Researcher: What is the target?

Modeller: It is a MarR-type helix-turn-helix protein from Actinomycetota, possibly one domain of a longer chain. The site is a mostly helical surface, rich in threonines and basic side chains, with neighbouring loops and a little strand. No experiments lie behind any of this: the structures and binding effects are all computed.

Researcher: Here is the target sequence: MTGYHTLAETENAVRAKLGGIPLLWERMEAVANLHRAATAVRLHFENSVLRTAGLTWTAFVVLWVVWIFGEKETRHVAAESGITKGTLTGVMKTLEAHGLVTRRKHPVDGRLVLLALTPEGERLMRELFPEFNQEEAFVTERLSSEKCTELAASLREIVRQLEEKGEERRTRGS

And the starting design, a 67-residue minibinder: NEKEEKIEMLENQMRNLQIDIEGLIYALKHAEEFGLDDEDIREIYRDMGELEAQYEMAHSQLEEVLQ

Folding the sequences together gives this model.
Amino acid sequence: MTGYHTLAETENAVRAKLGGIPLLWERMEAVANLHRAATAVRLHFENSVLRTAGLTWTAFVVLWVVWIFGEKETRHVAAESGITKGTLTGVMKTLEAHGLVTRRKHPVDGRLVLLALTPEGERLMRELFPEFNQEEAFVTERLSSEKCTELAASLREIVRQLEEKGEERRTRGS
Amino acid sequence: NEKEEKIEMLENQMRNLQIDIEGLIYALKHAEEFGLDDEDIREIYRDMGELEAQYEMAHSQLEEVLQ
């Protein structure tokens, strides 16, 4: 587990500090643990299979998107990767320096950039992804197949809520 | 050992954060080349601030482990 404190220690501290406030505890725990789990998973991959490959989490996600979907405009790669265009631009610098991706100007609109894997990037992903998937199995080992499926569905619903209603909510329901 | 592994994990985390920060600096330097507009540039500064905070947290944790 990441951080100075175990999950149990953190939850105990939260309850001690906030126990007298009428809060929606189940909702708070779900959101807090989603964030904590995502951080722990990313750090695990960065300190295991991705460290050996010399990749950050974000660099791997970008490679995966281009590997799966093929050559794409950088704005679409950023959207599919769940990162900002600025972050993608920085990741492209690293991936190009390692010879894993290549870019070219869009043939119709020269302000747009297309990103593709090089043959070495393709080869790296074919070798790396089975190892990555083994670590996905390790990370989720305490969950049954049914619980993994339920978890994935629940996370999709959270994402869908924010994609559909998030902006409206941030403007205070206007 | 546990202490040694913790040190290696924190050092790797700091290295990866530094790479990401340097990537954002690169994006600012090449913003026009990549078609980044003013909103994208504001997002870069926000993201840099967040990564810098994460770096400082990892650094503090490393200092404690080395104590």

How do they fit together?

Modeller: The binder's first helix runs from target Leu43, Glu46 and Asn47, past Thr56, to Thr89, Lys93 and Arg103. Its connecting loop and second helix meet target Thr84, Lys85 and Gly86, and the far end of that helix reaches target Tyr4. Each mutant is compared with the parent sequence, meaning the best design so far.

Researcher: What does I44D do, in the second helix?

Modeller: It gives a poorer predicted binder. Binder Ile44 rests against target Gly86, whereas Asp44 hydrogen bonds to Thr84. Binder Leu24 and Leu36 now touch Gly86, but binder Glu33 and Phe34 lose hold of Arg103. Glycine leaves the target's backbone exposed, and a branched nonpolar side chain probably covers it better than a carboxylate does.

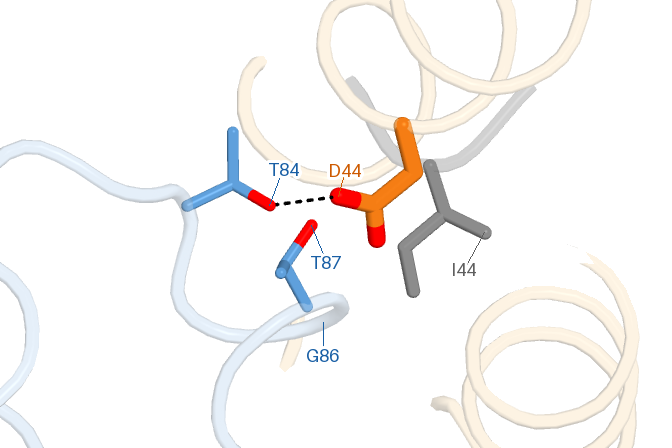
The I44D change near target Thr84, Gly86 and Thr87, with the old side chain gray, the new one orange and target residues blue. In every panel, a dashed line is a polar contact in that particular model; the text goes by what most predictions agree on, which may be fewer bonds.

Researcher: What about F34Y with Q61F?

Modeller: This mutant is about as good a predicted binder as the parent sequence, which stays. Near the end of the first helix, binder Phe34 lies against target Thr89, Met92 and Arg103. Tyr34 gives up Met92 but adds a hydrogen bond to Arg103. In the second helix, Phe61 packs against target Tyr4, which Gln61 only grazes. The new contacts bring no net gain.

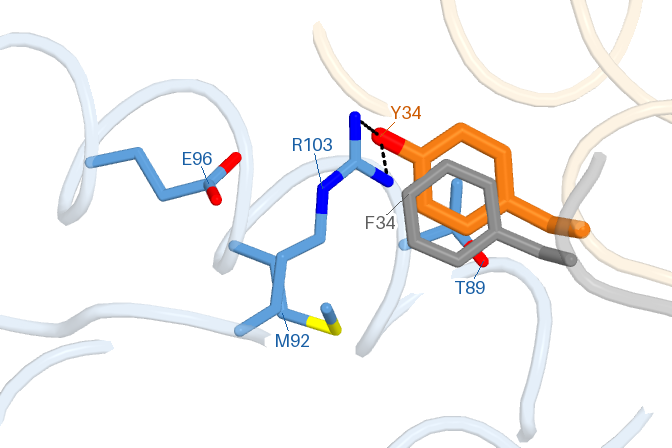
The F34Y change beside target Thr89, Met92, Glu96 and Arg103.

Researcher: And E33I with Q61D?

Modeller: The pair makes a poorer predicted binder. Binder Glu33 forms a salt bridge with target Arg103, while neither Ile33 nor Asp61 keeps a lasting contact, and binder Phe34 slips off Met92. Losing the acid beside the arginine is a plausible cause, though the changes are not separated.

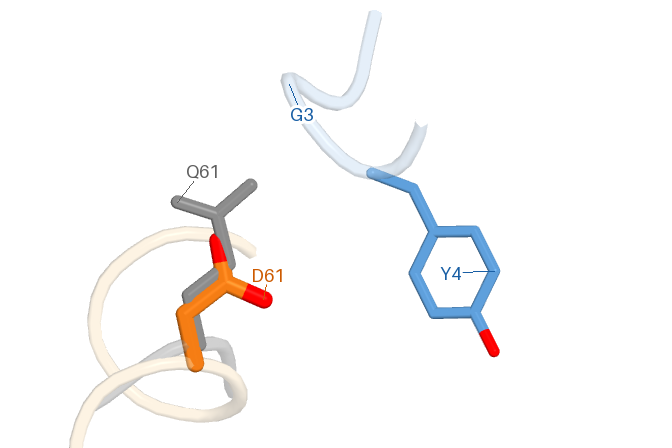
The Q61D change with target Gly3 and Tyr4.

Researcher: How does I44M fare?

Modeller: It is a poorer predicted binder. Met44 still covers target Gly86, but in the first helix Tyr26 leaves target Thr89, Ala27 leaves Gly86 and Glu33 loses its salt bridge. Binder Leu36 and Glu43 pick up contacts with Gly86 and Thr84. I infer that shape matters along with nonpolar character, the longer methionine shifting how the helices sit.

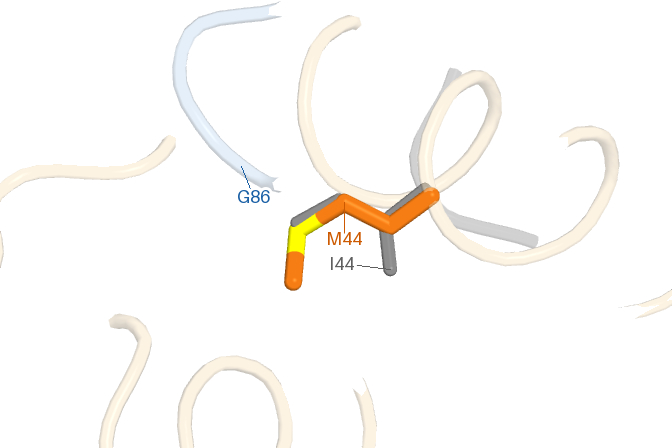
The I44M change next to target Gly86.

Researcher: What happens with M9H and Y26E, both in the first helix?

Modeller: The result is a poorer predicted binder. His9 touches target Asn47 just as Met9 does. Binder Tyr26 spans target Thr89 and Lys93, whereas Glu26 keeps only Lys93, without a salt bridge. Binder His30 and Phe34 also come against Lys93, and Ala27 loses Gly86. The ring's broad coverage may be what is missed, but His9 could contribute.

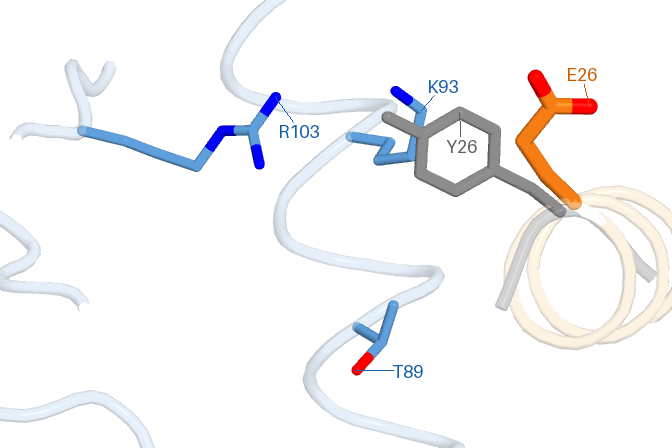
The Y26E change among target Thr89, Lys93 and Arg103.

Researcher: Does S60A matter?

Modeller: The mutant is neither a better nor a poorer predicted binder, so it is not kept. Neither serine nor alanine at this second-helix position holds a contact with the target, which fits the lack of effect.

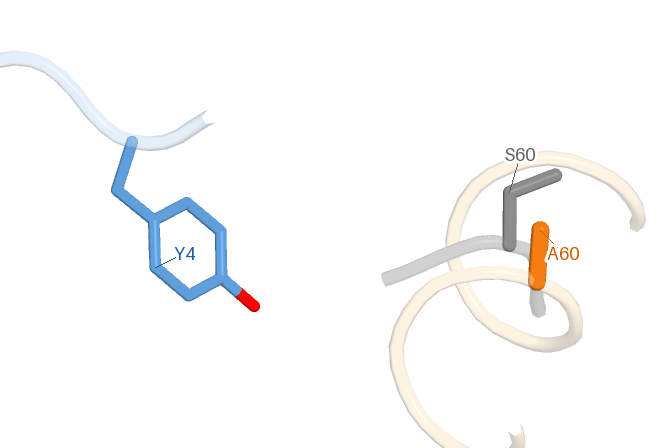
The S60A change and target Tyr4.

Researcher: What does F34E do?

Modeller: It yields a better predicted binder and becomes the parent sequence. Glu34 keeps the contact with target Thr89, drops Met92, and takes over the salt bridge to Arg103 from binder Glu33. Binder Ile19 also settles against target Thr56. Glutamate seems to suit both neighbours, its methylene groups lying on the threonine while its charged tip meets the arginine.

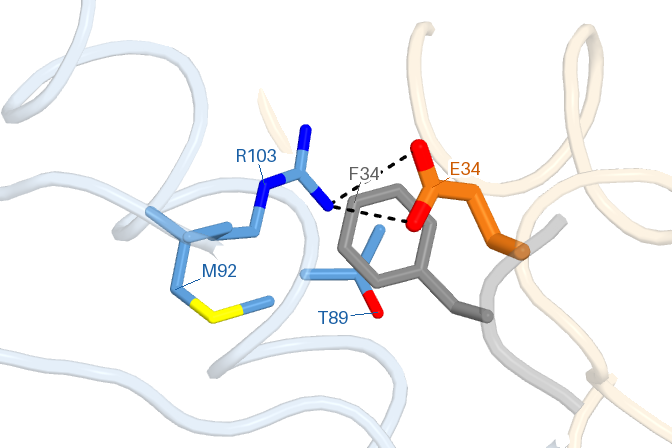
The F34E change with target Thr89, Met92 and Arg103.

Researcher: How about N16Y with Y26E?

Modeller: That is a far poorer predicted binder. In the middle of the first helix, Asn16 now touches only target Thr56. Tyr16 also reaches Glu46 and Leu55 and hydrogen bonds to the backbone of Arg51. Glu26 again loses Thr89, while binder His30 touches Lys93 and Glu34 forms a salt bridge with it. The added contacts don't explain the drop. Both mutants carrying Y26E suffer, which casts suspicion on it without clearing Tyr16.

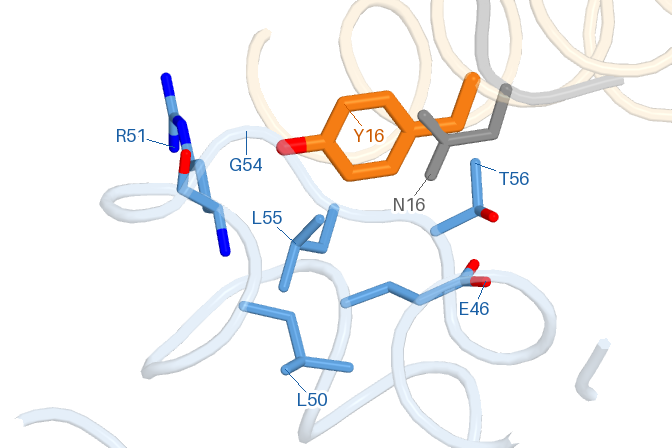
The N16Y change near target Glu46, Arg51, Leu55 and Thr56.

Researcher: And E34L together with E64D?

Modeller: This mutant is a much poorer predicted binder, and it cannot be placed reliably on the target. In the parent sequence, Glu34 pairs with target Arg103 and Glu64, late in the second helix, touches target Tyr4. Leucine cannot form the salt bridge, and aspartate has less reach. Yet uncharged Phe34 allows a well-defined complex, so lost charge alone is an incomplete explanation.

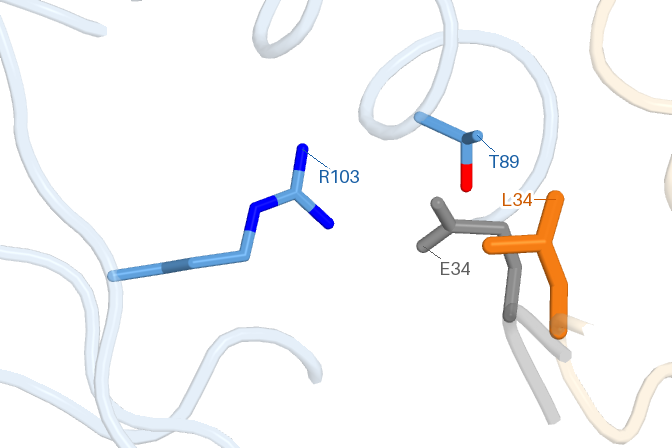
The E34L change with target Thr89 and Arg103.

Researcher: What comes of N12D with D40W?

Modeller: A far poorer predicted binder, with no dependable binding arrangement. Binder Asn12, in the first helix, normally hydrogen bonds to target Asn47 and the backbone of Glu46, and lies against Arg51. Binder Asp40, early in the second helix, forms a salt bridge with Lys85. Aspartate lacks asparagine's side-chain hydrogen-bond donor, and tryptophan replaces a charge with bulk. Either could be responsible.

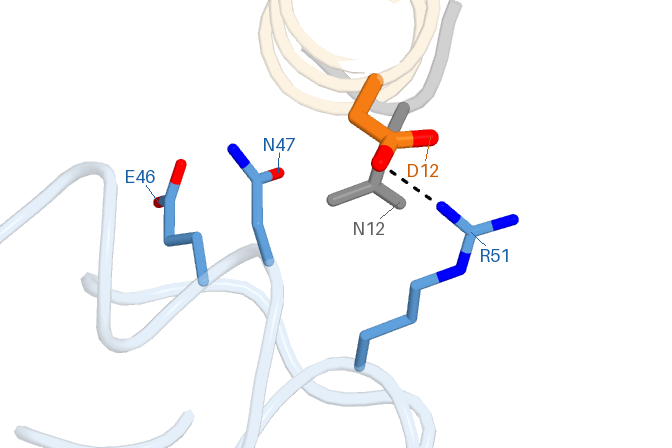
The N12D change beside target Glu46, Asn47 and Arg51.

Researcher: What about I44P and D47G?

Modeller: Together they make a much poorer predicted binder. Pro44 still touches target Gly86, but Gly47 loses the hydrogen bonds that binder Asp47 makes to Thr84 and Thr87. Binder Glu43 gains one to Thr84. Proline and glycine both tend to destabilize helices, so the second helix itself may suffer along with its contacts.

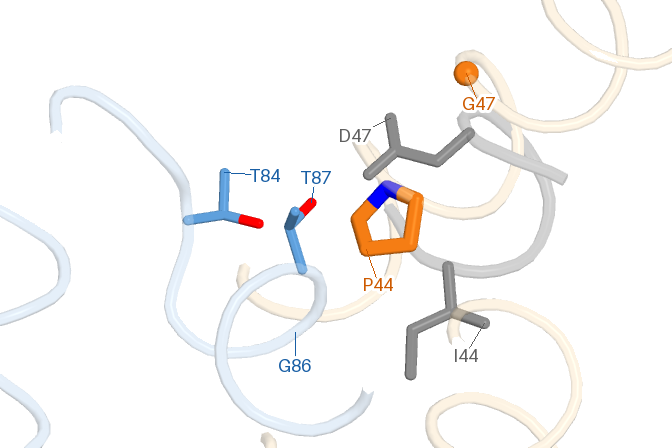
The I44P and D47G changes near target Thr84, Gly86 and Thr87.

Researcher: How do M9N and H30N fare?

Modeller: This mutant is a better predicted binder, and both changes pass into the parent sequence. Asn9 sits against target Asn47 as Met9 did, and position 30, late in the first helix, has no persistent target contact before or after. The contacts do not account for the gain, and neither change can take the credit alone.

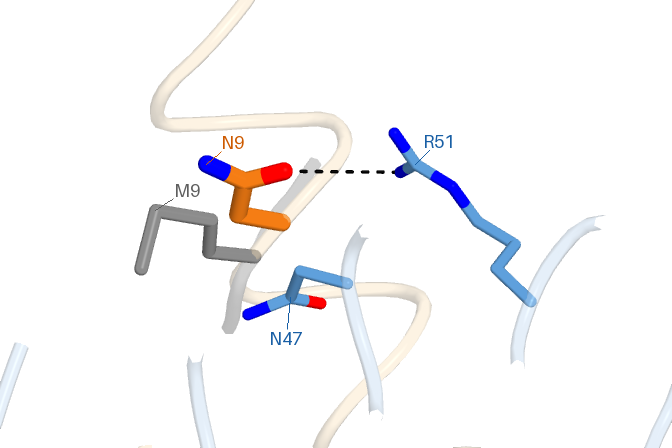
The M9N change next to target Asn47 and Arg51.

Researcher: What does K6R do?

Modeller: It leaves an essentially equal predicted binder and is not adopted. Binder Lys6, near the start of the first helix, has no stable contact, and Arg6 only brushes target Gly3. The charge is the same and the position peripheral.

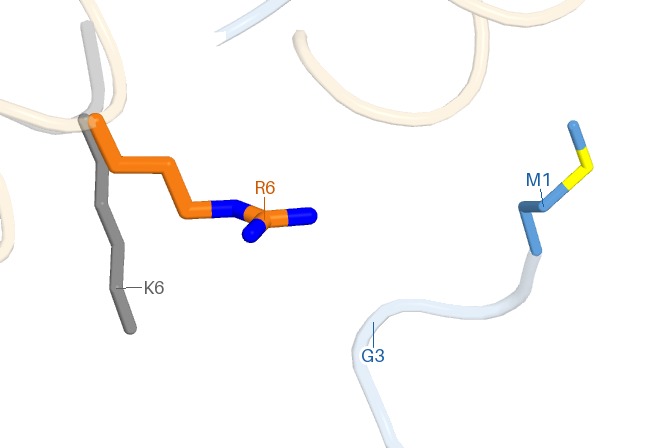
The K6R change with target Met1 and Gly3.

Researcher: And D20Q with A27N?

Modeller: They give a far poorer predicted binder, whose position on the target is uncertain. Both lie in the first helix, where Asp20 touches target Thr56 and Ala27 fits against Gly86 and Thr89. Alanine lets a helix approach closely, so asparagine may crowd that spot, although Gln20 could also be at fault.

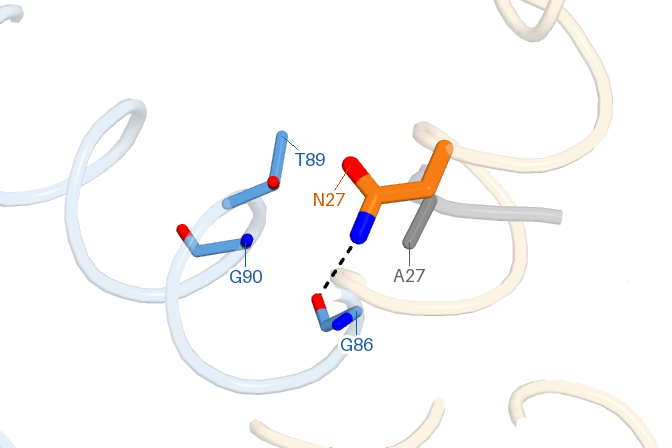
The A27N change near target Gly86, Thr89 and Gly90.

Researcher: What happens with D40S?

Modeller: The mutant is a poorer predicted binder. Binder Asp40 both packs against target Lys85 and pairs with its charge, while the short, neutral Ser40 hardly reaches it. As a lone change with no other contacts altered, this is good evidence that the acid is useful here.

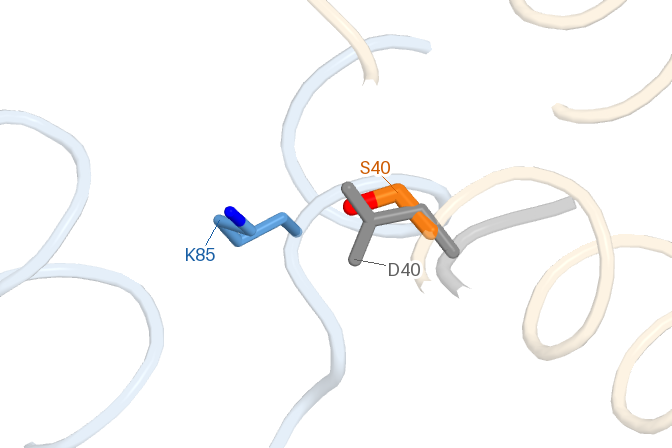
The D40S change beside target Lys85.

Researcher: How about E43D with E52R?

Modeller: That is a better predicted binder, so it becomes the parent sequence. Both changes are in the second helix. Asp43 lies against target Thr84 as Glu43 did, and neither Glu52 nor Arg52 engages the target. A shorter acid might fit more neatly, or the arginine might improve the charge balance of an acidic binder, but the contacts don't settle it.

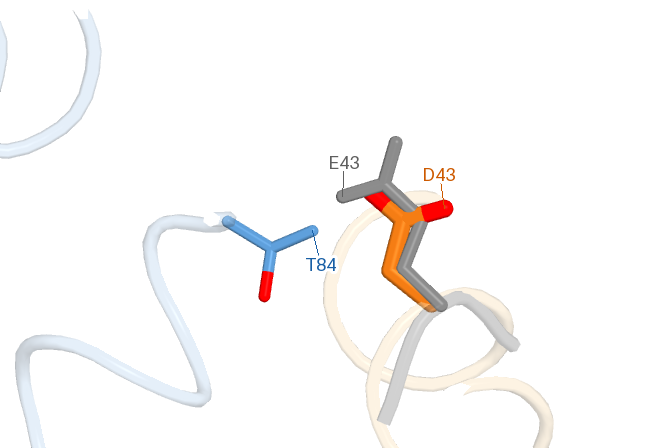
The E43D change next to target Thr84.

Researcher: What about K6R combined with K29E?

Modeller: It is a comparable predicted binder, and the parent sequence stands. Neither first-helix position stays in touch with the target, before or after, and even the charge reversal at 29 appears tolerated.

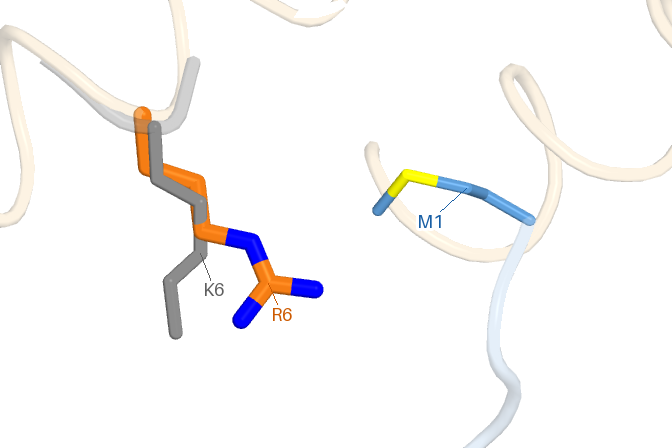
The K6R change and target Met1.

Researcher: And D43P with S60H?

Modeller: The outcome is a poorer predicted binder. Pro43 has only slight contact with target Thr84, where Asp43 packs, and binder Asp47 loses its hydrogen bond to Thr87. His60 merely skims target Tyr4. Proline may distort the helix a turn before Asp47, though a cost from histidine is not excluded.

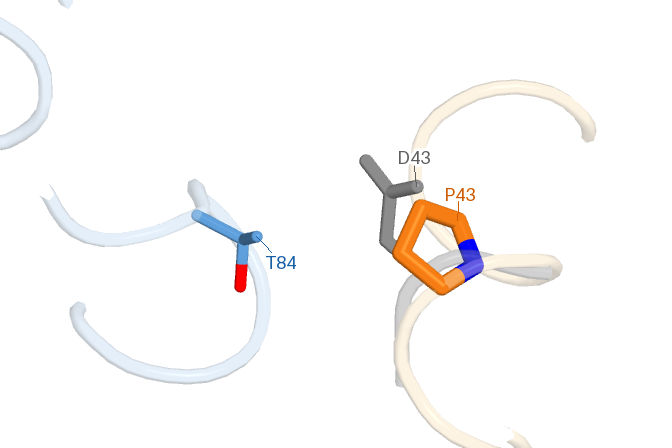
The D43P change with target Thr84.

Researcher: Which design is best overall?

Modeller: The one carrying M9N, H30N, F34E, E43D and E52R. It is a far better predicted binder than the starting design, and its interface is modelled with confidence.

Its sequence is: NEKEEKIENLENQMRNLQIDIEGLIYALKNAEEEGLDDEDIRDIYRDMGELRAQYEMAHSQLEEVLQ

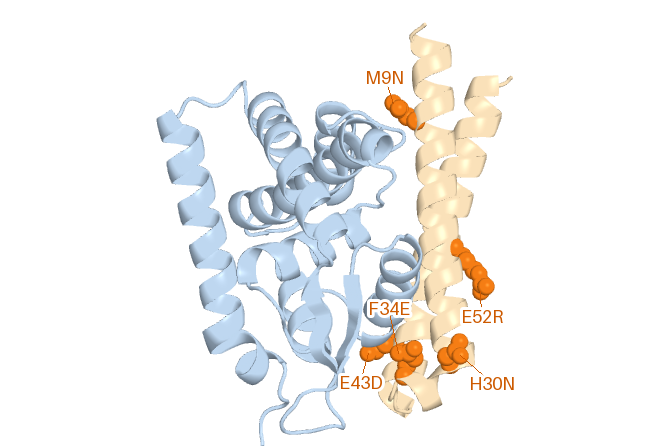
The whole final complex, with the target pale blue, the binder pale orange and side chains that differ from the start as orange spheres.

Researcher: So what does this target want from a binder?

Modeller: The predictions favor acids facing its basic residues: binder Glu34 at target Arg103 and binder Asp40 at Lys85. Between those acids and the rest of the interface, they favor a close nonpolar fit over target Gly86 and Thr89, with branched Ile44, small Ala27 and aromatic Tyr26, which also reaches Lys93. Single changes support the choices at 34, 40 and 44, while the case for 26 and 27 rests on paired changes.

The favored design also keeps polar groups beside polar partners. Binder Asp47 hydrogen bonds to target Thr84 and Thr87, with Asp43 alongside, and the amide of binder Asn12 bonds to target Asn47 and the Glu46 backbone. Binder Asn16, Ile19 and Asp20 surround target Thr56. These residues, too, are either tested only in pairs or left unchanged.

The predictions argue against removing those acids, replacing Ile44 with a charged or longer side chain, and probably against enlarging Ala27, losing the Tyr26 ring or putting proline or glycine in the second helix. Binder positions 6, 29 and 60 tolerate some substitution without benefit, and added contacts alone do not make a better predicted binder.